# Mutating a minibinder against Campylobacter HypA

The starting design is a 93-residue minibinder modelled against HypA, a hydrogenase maturation factor from Campylobacter. One of its strands and the following loop run alongside a target strand, while its helices rest on the target's helices. Every structure and binding outcome here comes from computational prediction, not measurement.

Target sequence: MHELSIVQNLVSLCEKNAAKENAKEISKIEIKVGRLSGVEPHYLQSAFDVYKAGTICENAELVINLQGIVIECLECGFGGELNENDFTCPKCKSQNLKVTDGEDMYLMRLEMK

Starting binder: NNVRVIRKLDKNGEPVRIVIMDEDLTDEEIRKDPAKLARNLVARLERLGASKEMLELVYELIEDYLAAFPVTEKQAKTFEEVFEKLKELIAAN

Computed backbone of the complex, before any changes:
């Protein structure tokens, strides 16, 4: 549940970037949300929709892209995305895995005017 | 740290800037004072004349947070004040 805190940070980053470009509003925001982040996209969208009022993001579209769990297999060297709910290497079935993506959230792209 | 800026014109000839980045949104700084965040948000929404539906959504978002995360005694008091304010604003619709 830290959707409002995430959105506060997101809007702050939008403000910083808009200032650097002398832009007056954000029109589109693209973020990447890892499946292991514990964040529900529809709750994050709802938090953004309420938080954006009166900010530089008031008229912005938020695009949330889900990122699956990406691993490196420490046994066979396979790199890639895991099958949903299967925490074994897709190639060798080892459980000796390092997670390389899918745990966090990132601001990927802004469009501004 | 790989920020790229694309500067172009939209279909109406107006300037558009596209910034491509990779900025971590899970920064620990955001969690310093969730009660202050809630109070400031509700104050802003009051000033903007937010709808009953928007205020109810904020109420739900704060409830979900408190169900999942511990807060200090002082933060809990601030959240109580925020809930009372939300109830007043919702009832005034």
């Amino acid at each position: 549940m830290h959707e409002l805190s995430i959105v506060q940070n997101l809007v702050s980053l939008c403000e910083k970037n808009a200032a650097k470009e002398n832009a007056k509003e954000i029109s589109k925001i693209e973020i990447k949300v890892g499946r292991l982040s514990g964040v529900e996209p529809h709750y994050l969208q709802s938090a953004f929709d309420v938080y954006k009022a009166g900010t530089i993001c008031e008229n912005a579209e938020l695009v949330i892209n889900l990122q699956g769990i990406v691993i490196e297999c420490l046994e066979c060297g396979f790199g890639g995305e895991l099958n949903e709910n299967d925490f074994t290497c897709p190639k060798c079935k080892s459980q000796n895995l390092k997670v390389t993506d899918g745990e966090d959230m990132y601001l990927m792209r802004l469009e501004m005017k | 740290n790989n920020v790229r800026v694309i500067r172009k014109l939209d279909k109406n000839g107006e300037p558009v800037r596209i910034v491509i980045m990779d900025e971590d949104l899970t920064d620990e700084e955001i969690r310093k004072d969730p009660a202050k965040l809630a109070r400031n948000l509700v104050a802003r929404l009051e000033r903007l004349g937010a709808s009953k539906e928007m205020l109810e959504l904020v109420y739900e978002l704060i409830e979900d947070y408190l169900a999942a995360f511990p807060v200090t005694e002082k933060q809990a008091k601030t959240f109580e004040e925020v809930f009372e304010k939300l109830k007043e604003l919702i009832a005034a619709n």

Binder residues 17 to 25 form backbone hydrogen bonds along the target's Met105 to Met112. On the helical side, the binder's Leu37, Leu41 and Leu61 gather around target Leu4. Each design below mutates the best one so far, the incumbent, and is compared with it.

## Glu23Lys and Tyr65Leu

The binder's loop residue Glu23 touches target Leu13 and pairs backbones with Leu107, while Tyr65, in its third helix, rests on target His2. Do Glu23Lys and Tyr65Leu help, hurt or make no difference?

Together they are predicted to help, and this design becomes the incumbent. Lys23 keeps the same contacts, and Leu65 only grazes target Met1 and Ser5, with binder Ala68 now meeting His2. These contacts do not explain the gain, and neither mutation can be credited alone.

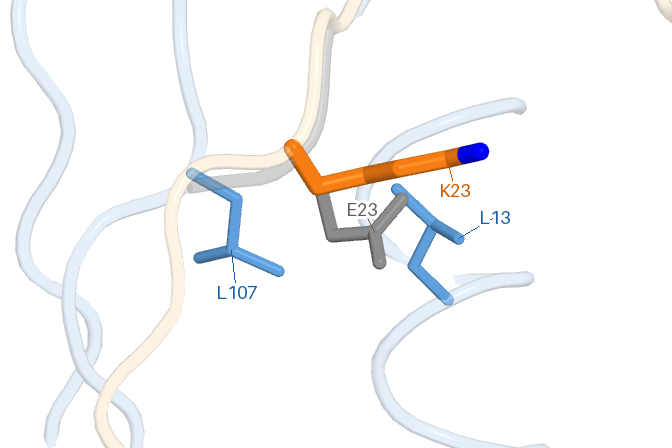
Glu23Lys, with the old side chain in gray, the new one in orange and target Leu13 and Leu107 in blue. In every panel, a dashed line is a polar contact in that particular model; a bond that most other predictions lack is treated as absent in the text.

## Ile30Ala

In the incumbent's first helix, Ile30 leans on target Asn9. What does Ile30Ala do to binding?

It leaves predicted binding about the same, so the incumbent stays. Alanine touches target Ser5 instead, and the larger, branched side chain appears dispensable.

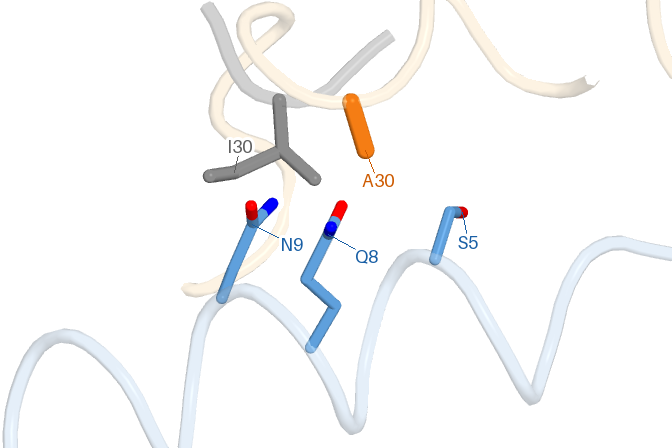
Ile30Ala beside target Ser5, Gln8 and Asn9.

## Asp22Glu and Ile30Ala

The binder's loop residue Asp22 only brushes target Tyr106, Leu107 and Met108, and its Ile30 contacts target Asn9. Is a design with Asp22Glu and Ile30Ala worse than the incumbent?

No, it is predicted to bind better, and both mutations carry forward. Glu22 lies against target Tyr106 and Met108 and forms a salt bridge with Lys32, while Ala30 hardly reaches target Asn9. Since Ile30Ala alone was neutral, Asp22Glu probably drives the gain, perhaps because the longer side chain reaches the target strand.

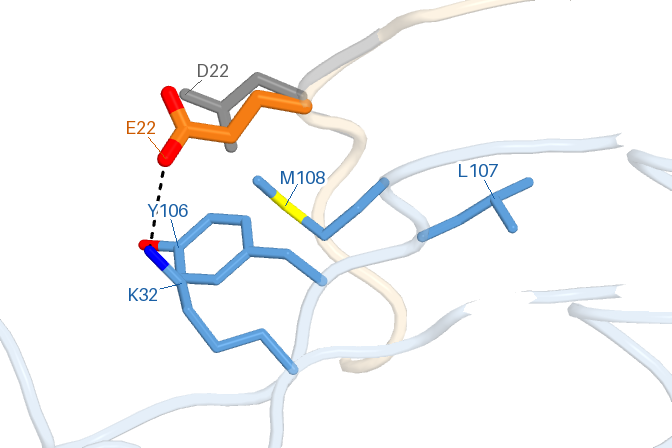
Asp22Glu with target Lys32, Tyr106, Leu107 and Met108.

## Glu22Arg and Lys23Glu

Glu22Arg reverses the binder's charge facing target Lys32, and Lys23Glu restores glutamate beside target Leu13. Is the pair helpful, harmful or neutral?

It is neutral in the prediction, and is not kept. Arg22 brings a like charge near target Lys32 but still covers Tyr106 and Met108. Glu23 keeps its backbone bond but loses target Leu13. This suggests that packing matters more than the salt bridge at position 22, although the mutations could offset each other.

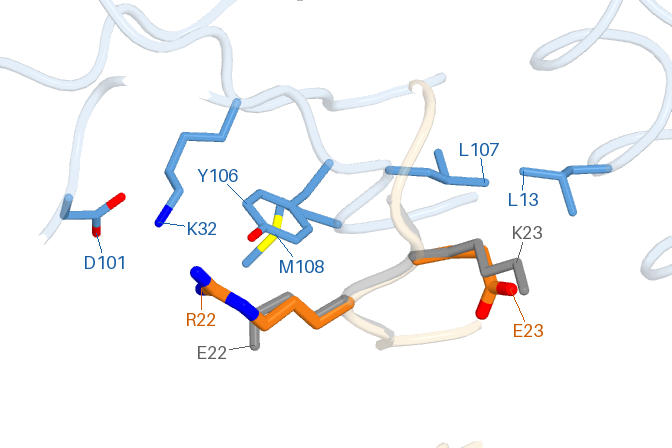
Glu22Arg and Lys23Glu among target Leu13, Lys32, Tyr106 and Met108.

## Asp24Lys

In the binder's loop, Asp24 rests on target Tyr106, close to the similarly negative Asp104. How does Asp24Lys affect binding?

It enhances predicted binding and joins the incumbent. Lys24 still touches Tyr106 and now forms a salt bridge with Asp104. Replacing repulsion with attraction is the likely reason, though neighbors also shift: binder Leu25 trades target Ile31 and Leu107 for Ile6, and binder Thr26 takes over its backbone hydrogen bond to target Asn9.

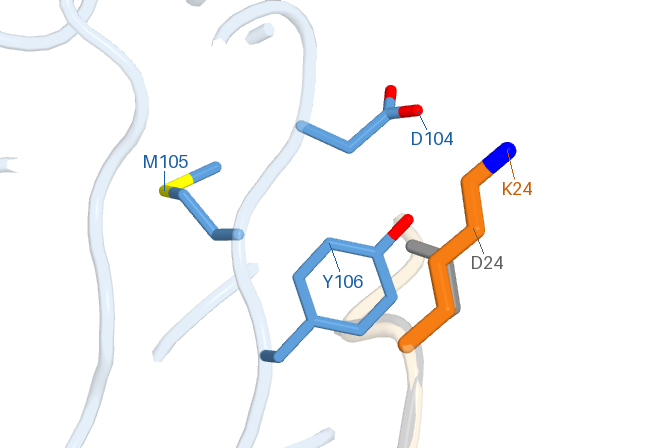
Asp24Lys next to target Asp104, Met105 and Tyr106.

## Val19Leu and Met21Leu

The binder's strand residue Val19 touches target Met112, and its loop residue Met21 lies against target Leu107, Met108 and Leu110. Do Val19Leu and Met21Leu make binding worse?

No, the computed result is equivalent, and the incumbent holds. Leu19 adds target Asn17, while Leu21 exchanges target Leu110 for Arg109. Both keep their backbone hydrogen bonds, which may matter more than the exact hydrophobic shape.

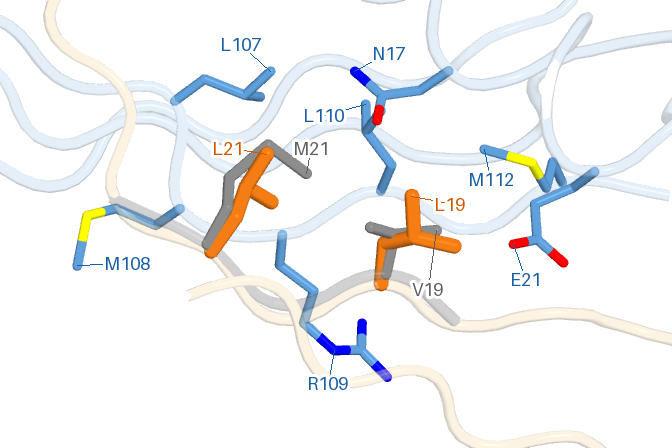
Val19Leu and Met21Leu along target Asn17, Leu107 to Leu110, and Met112.

## Lys23Glu and Glu80Lys

Binder Lys23 contacts target Leu13 and Leu107, whereas Glu80, in the binder's fourth helix, has no lasting contact with HypA. Do Lys23Glu and Glu80Lys help or hurt?

They are predicted to do neither, and both are left behind. Glu23 preserves the local contacts and Lys80 stays off the interface. Binder Leu61 and Asp64 pick up target Tyr43 without evident benefit.

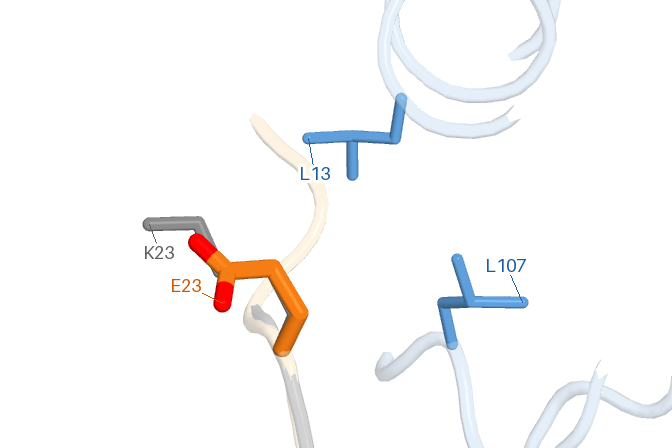
Lys23Glu beside target Leu13 and Leu107.

## Thr26Ser

The binder's loop residue Thr26 hydrogen-bonds through its backbone to target Asn9. What is the effect of Thr26Ser?

Modelled binding is essentially unchanged, so threonine stays. Serine makes the same bond, which presumably has no need of threonine's extra methyl group.

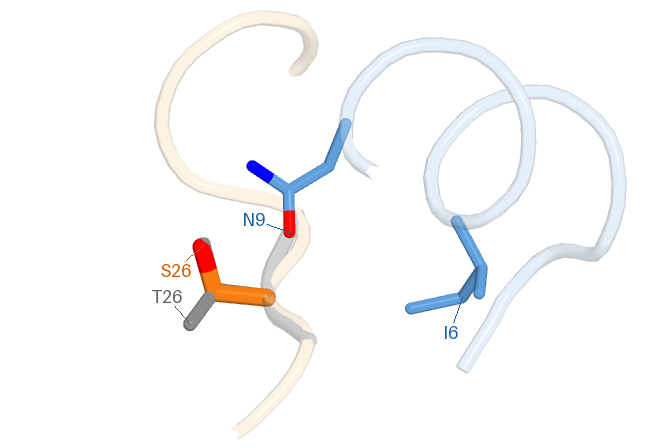
Thr26Ser near target Ile6 and Asn9.

## Lys23Glu and Asp27Val

Binder Lys23 sits against target Leu13, and Asp27, further along the binder's loop, skims target Met1, Ser5 and Ile6. Does combining Lys23Glu with Asp27Val weaken binding?

No, it is predicted to match the incumbent, which remains. Glu23 retains its contacts, and Val27 settles against target His2, Ser5 and Ile6. Binder Asp64 also comes near the like charge of target Glu3, which might offset the added packing.

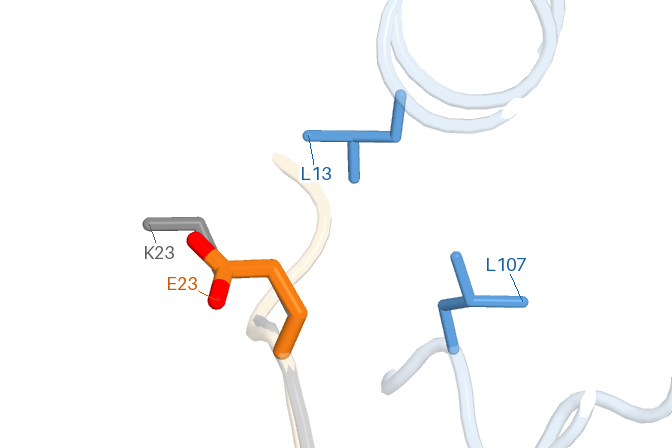
Lys23Glu with target Leu13 and Leu107.

## Arg17Tyr and Glu29Ile

On the binder's second strand, Arg17 forms a salt bridge and a hydrogen bond with target Glu21 and pairs backbones with Met112. In its first helix, Glu29 touches target Gln8. Are Arg17Tyr and Glu29Ile a help, a hindrance or neutral?

The prediction is neutral, and neither is adopted. Tyr17 loses the polar links to Glu21 but lies against target Glu21, Ala23 and Met112 with its backbone bond intact. Ile29 still meets Gln8. Aromatic packing may compensate for the lost salt bridge.

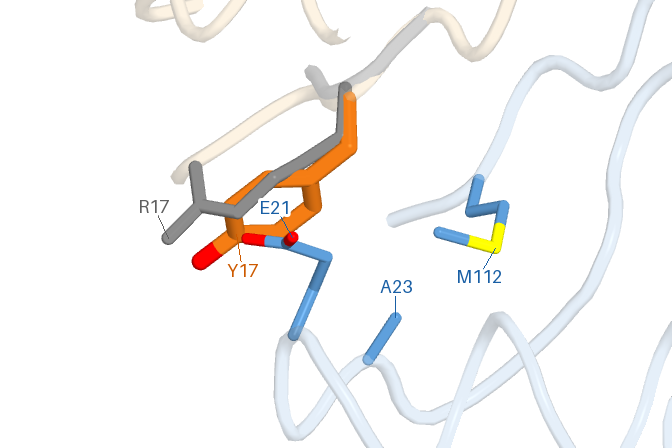
Arg17Tyr by target Glu21, Ala23 and Met112.

## Val19Trp

Binder Val19 pairs backbones with target Leu110 and touches Met112. What does the much bulkier Val19Trp do?

It leaves computed binding about level, and valine stays. Tryptophan keeps those contacts and adds target Asn17, Lys20 and Glu21. However, binder Val5 and Arg17 lose some packing, and binder Lys8 approaches the like charge of target Arg109, so gains and losses may cancel.

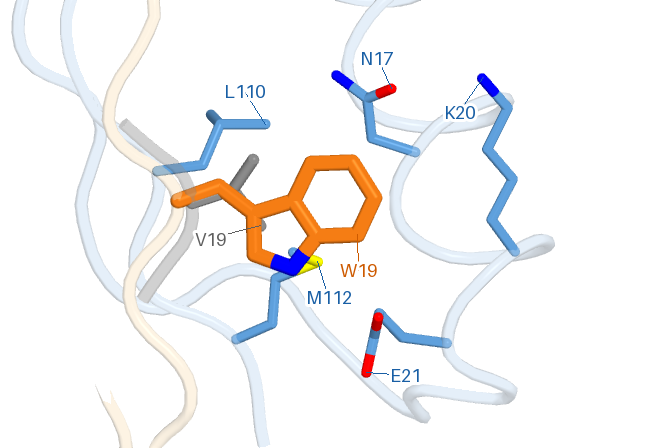
Val19Trp among target Asn17, Lys20, Glu21, Leu110 and Met112.

## Glu29Tyr and Leu61Phe

Binder Glu29 contacts target Gln8, and Leu61, in the binder's third helix, nestles against target Leu4 and Ala47. Is the design with Glu29Tyr and Leu61Phe a poorer binder?

No, it is modelled as equivalent, and the incumbent stands. Tyr29 moves to target Ser12, while Phe61 adds target Tyr43, Ser46 and Val50. The site seems to have room for a ring, though leucine may already cover what matters.

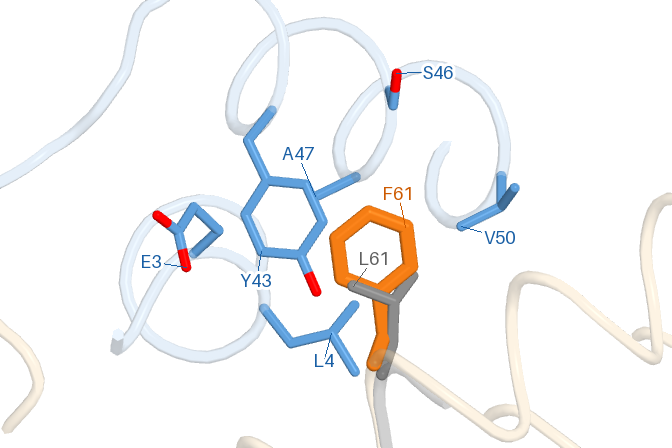
Leu61Phe against target Leu4, Tyr43, Ser46, Ala47 and Val50.

## Val19Leu and Lys23Glu

The binder's Val19 and Lys23 touch target Met112 and Leu13, respectively. Do Val19Leu and Lys23Glu together help, hurt or change little?

They change little in the prediction and are not kept. Leu19 again reaches target Asn17, and both positions keep their backbone bonds. Position 23 appears to tolerate either charge, plausibly because its hydrogen bond uses the main chain.

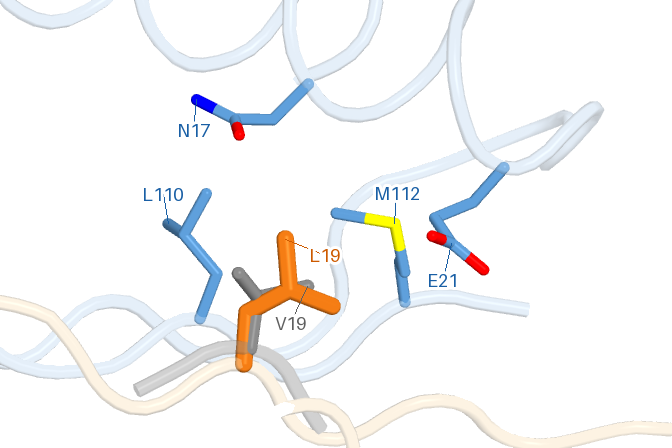
Val19Leu near target Asn17, Glu21, Leu110 and Met112.

## Arg44Phe and Ile62Tyr

From the binder's second helix, Arg44 hydrogen-bonds to the backbone of target Tyr51 and Ala53 and lies against Gly54 and Thr55. In its third helix, Ile62 scarcely touches target Leu4. What do Arg44Phe and Ile62Tyr do to binding?

They greatly impair predicted binding, so the incumbent stays. Phe44 contacts target Leu4 and Val50 instead, Tyr62 has no steady target partner, and binder Glu29 and Ala30 lose contacts with the target's first helix. A phenylalanine side chain cannot donate arginine's hydrogen bonds, which is a plausible cause, but the bulky tyrosine could also disturb the binder's helices.

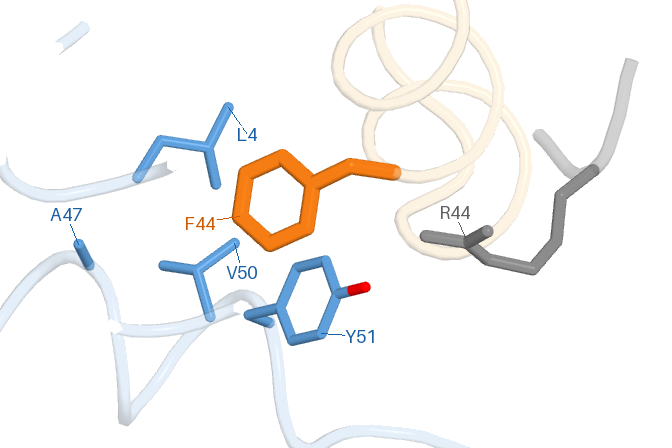
Arg44Phe with target Leu4, Ala47, Val50 and Tyr51, the old binder overlaid on the new pose.

## Leu45Lys

Leu45, also in the binder's second helix, lightly brushes target Val50 and Ala53. Does Leu45Lys bind worse than the incumbent?

No, its predicted binding is comparable, and leucine is retained. Lys45 rests on Val50 and hydrogen-bonds to its backbone. Losses elsewhere, including binder Leu61's contact with target Leu4, may balance that gain.

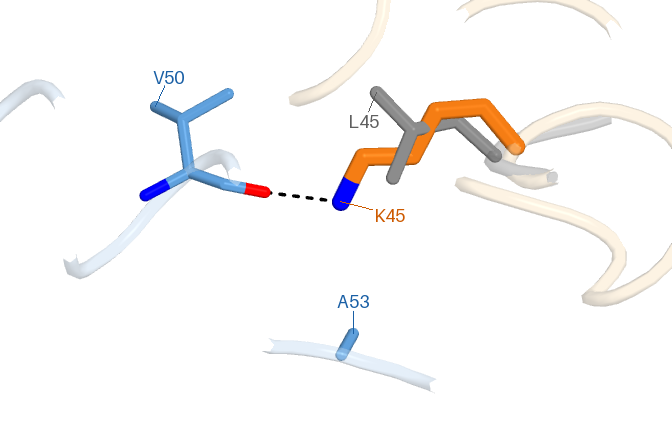
Leu45Lys beside target Val50 and Ala53.

## Leu45Met and Phe69Thr

Binder Leu45 grazes target Val50 and Ala53, and the binder's loop residue Phe69 rests on target Ser5. Are Leu45Met and Phe69Thr beneficial, harmful or neutral?

They are computed to be neutral, and the incumbent remains. Met45 stays at the margin, and Thr69 makes no consistent target contact, suggesting that the ring at position 69 is not essential.

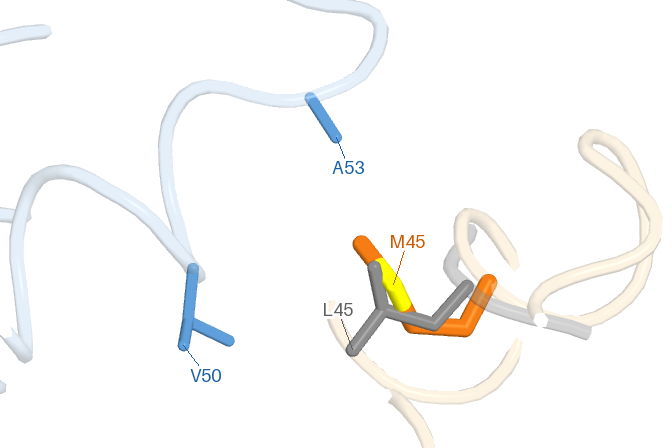
Leu45Met near target Val50 and Ala53.

## What HypA wants from a binder

The best design overall carries Asp22Glu, Glu23Lys, Asp24Lys, Ile30Ala and Tyr65Leu. It is predicted to bind far better than the start, and its interface is modelled with confidence.

Final binder: NNVRVIRKLDKNGEPVRIVIMEKKLTDEEARKDPAKLARNLVARLERLGASKEMLELVYELIEDLLAAFPVTEKQAKTFEEVFEKLKELIAAN

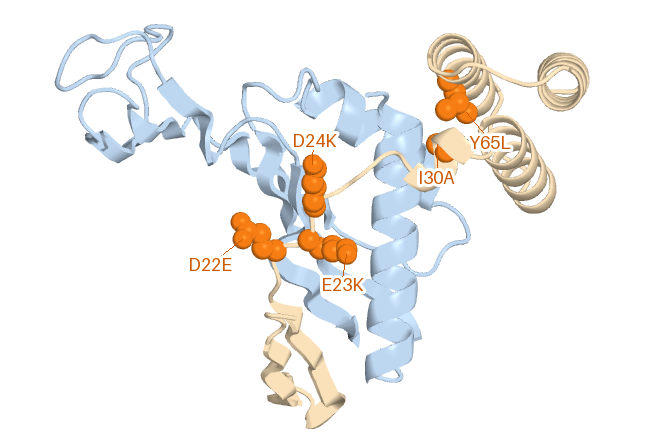
The final complex, with the target in pale blue, the binder in pale orange and side chains that differ from the start as orange spheres.

The predictions favor a binder that pairs its backbone with the target's Met105 to Met112 strand, here through positions 17, 19, 21, 23 and 25. Hydrophobic side chains suit 19, 21 and 25, with no advantage from extra bulk at 19, and position 23 accepts either charge. Position 22 appears to want enough length to reach target Tyr106 and Met108. At 24, a positive side chain is favored and an acidic one is best avoided, given the nearby target Asp104.

On the helical side, the favored models keep the binder's hydrophobic Leu37, Leu41, Leu57, Val58 and Leu61 over target Leu4, Ala47, Val50 and Tyr51, with binder Arg44 bonding to the target backbone. Avoid placing aromatic residues at 44 and 62 together, the change with a large predicted cost. Extra contacts from binder positions 27, 45 or 61 bring no clear predicted gain in these designs.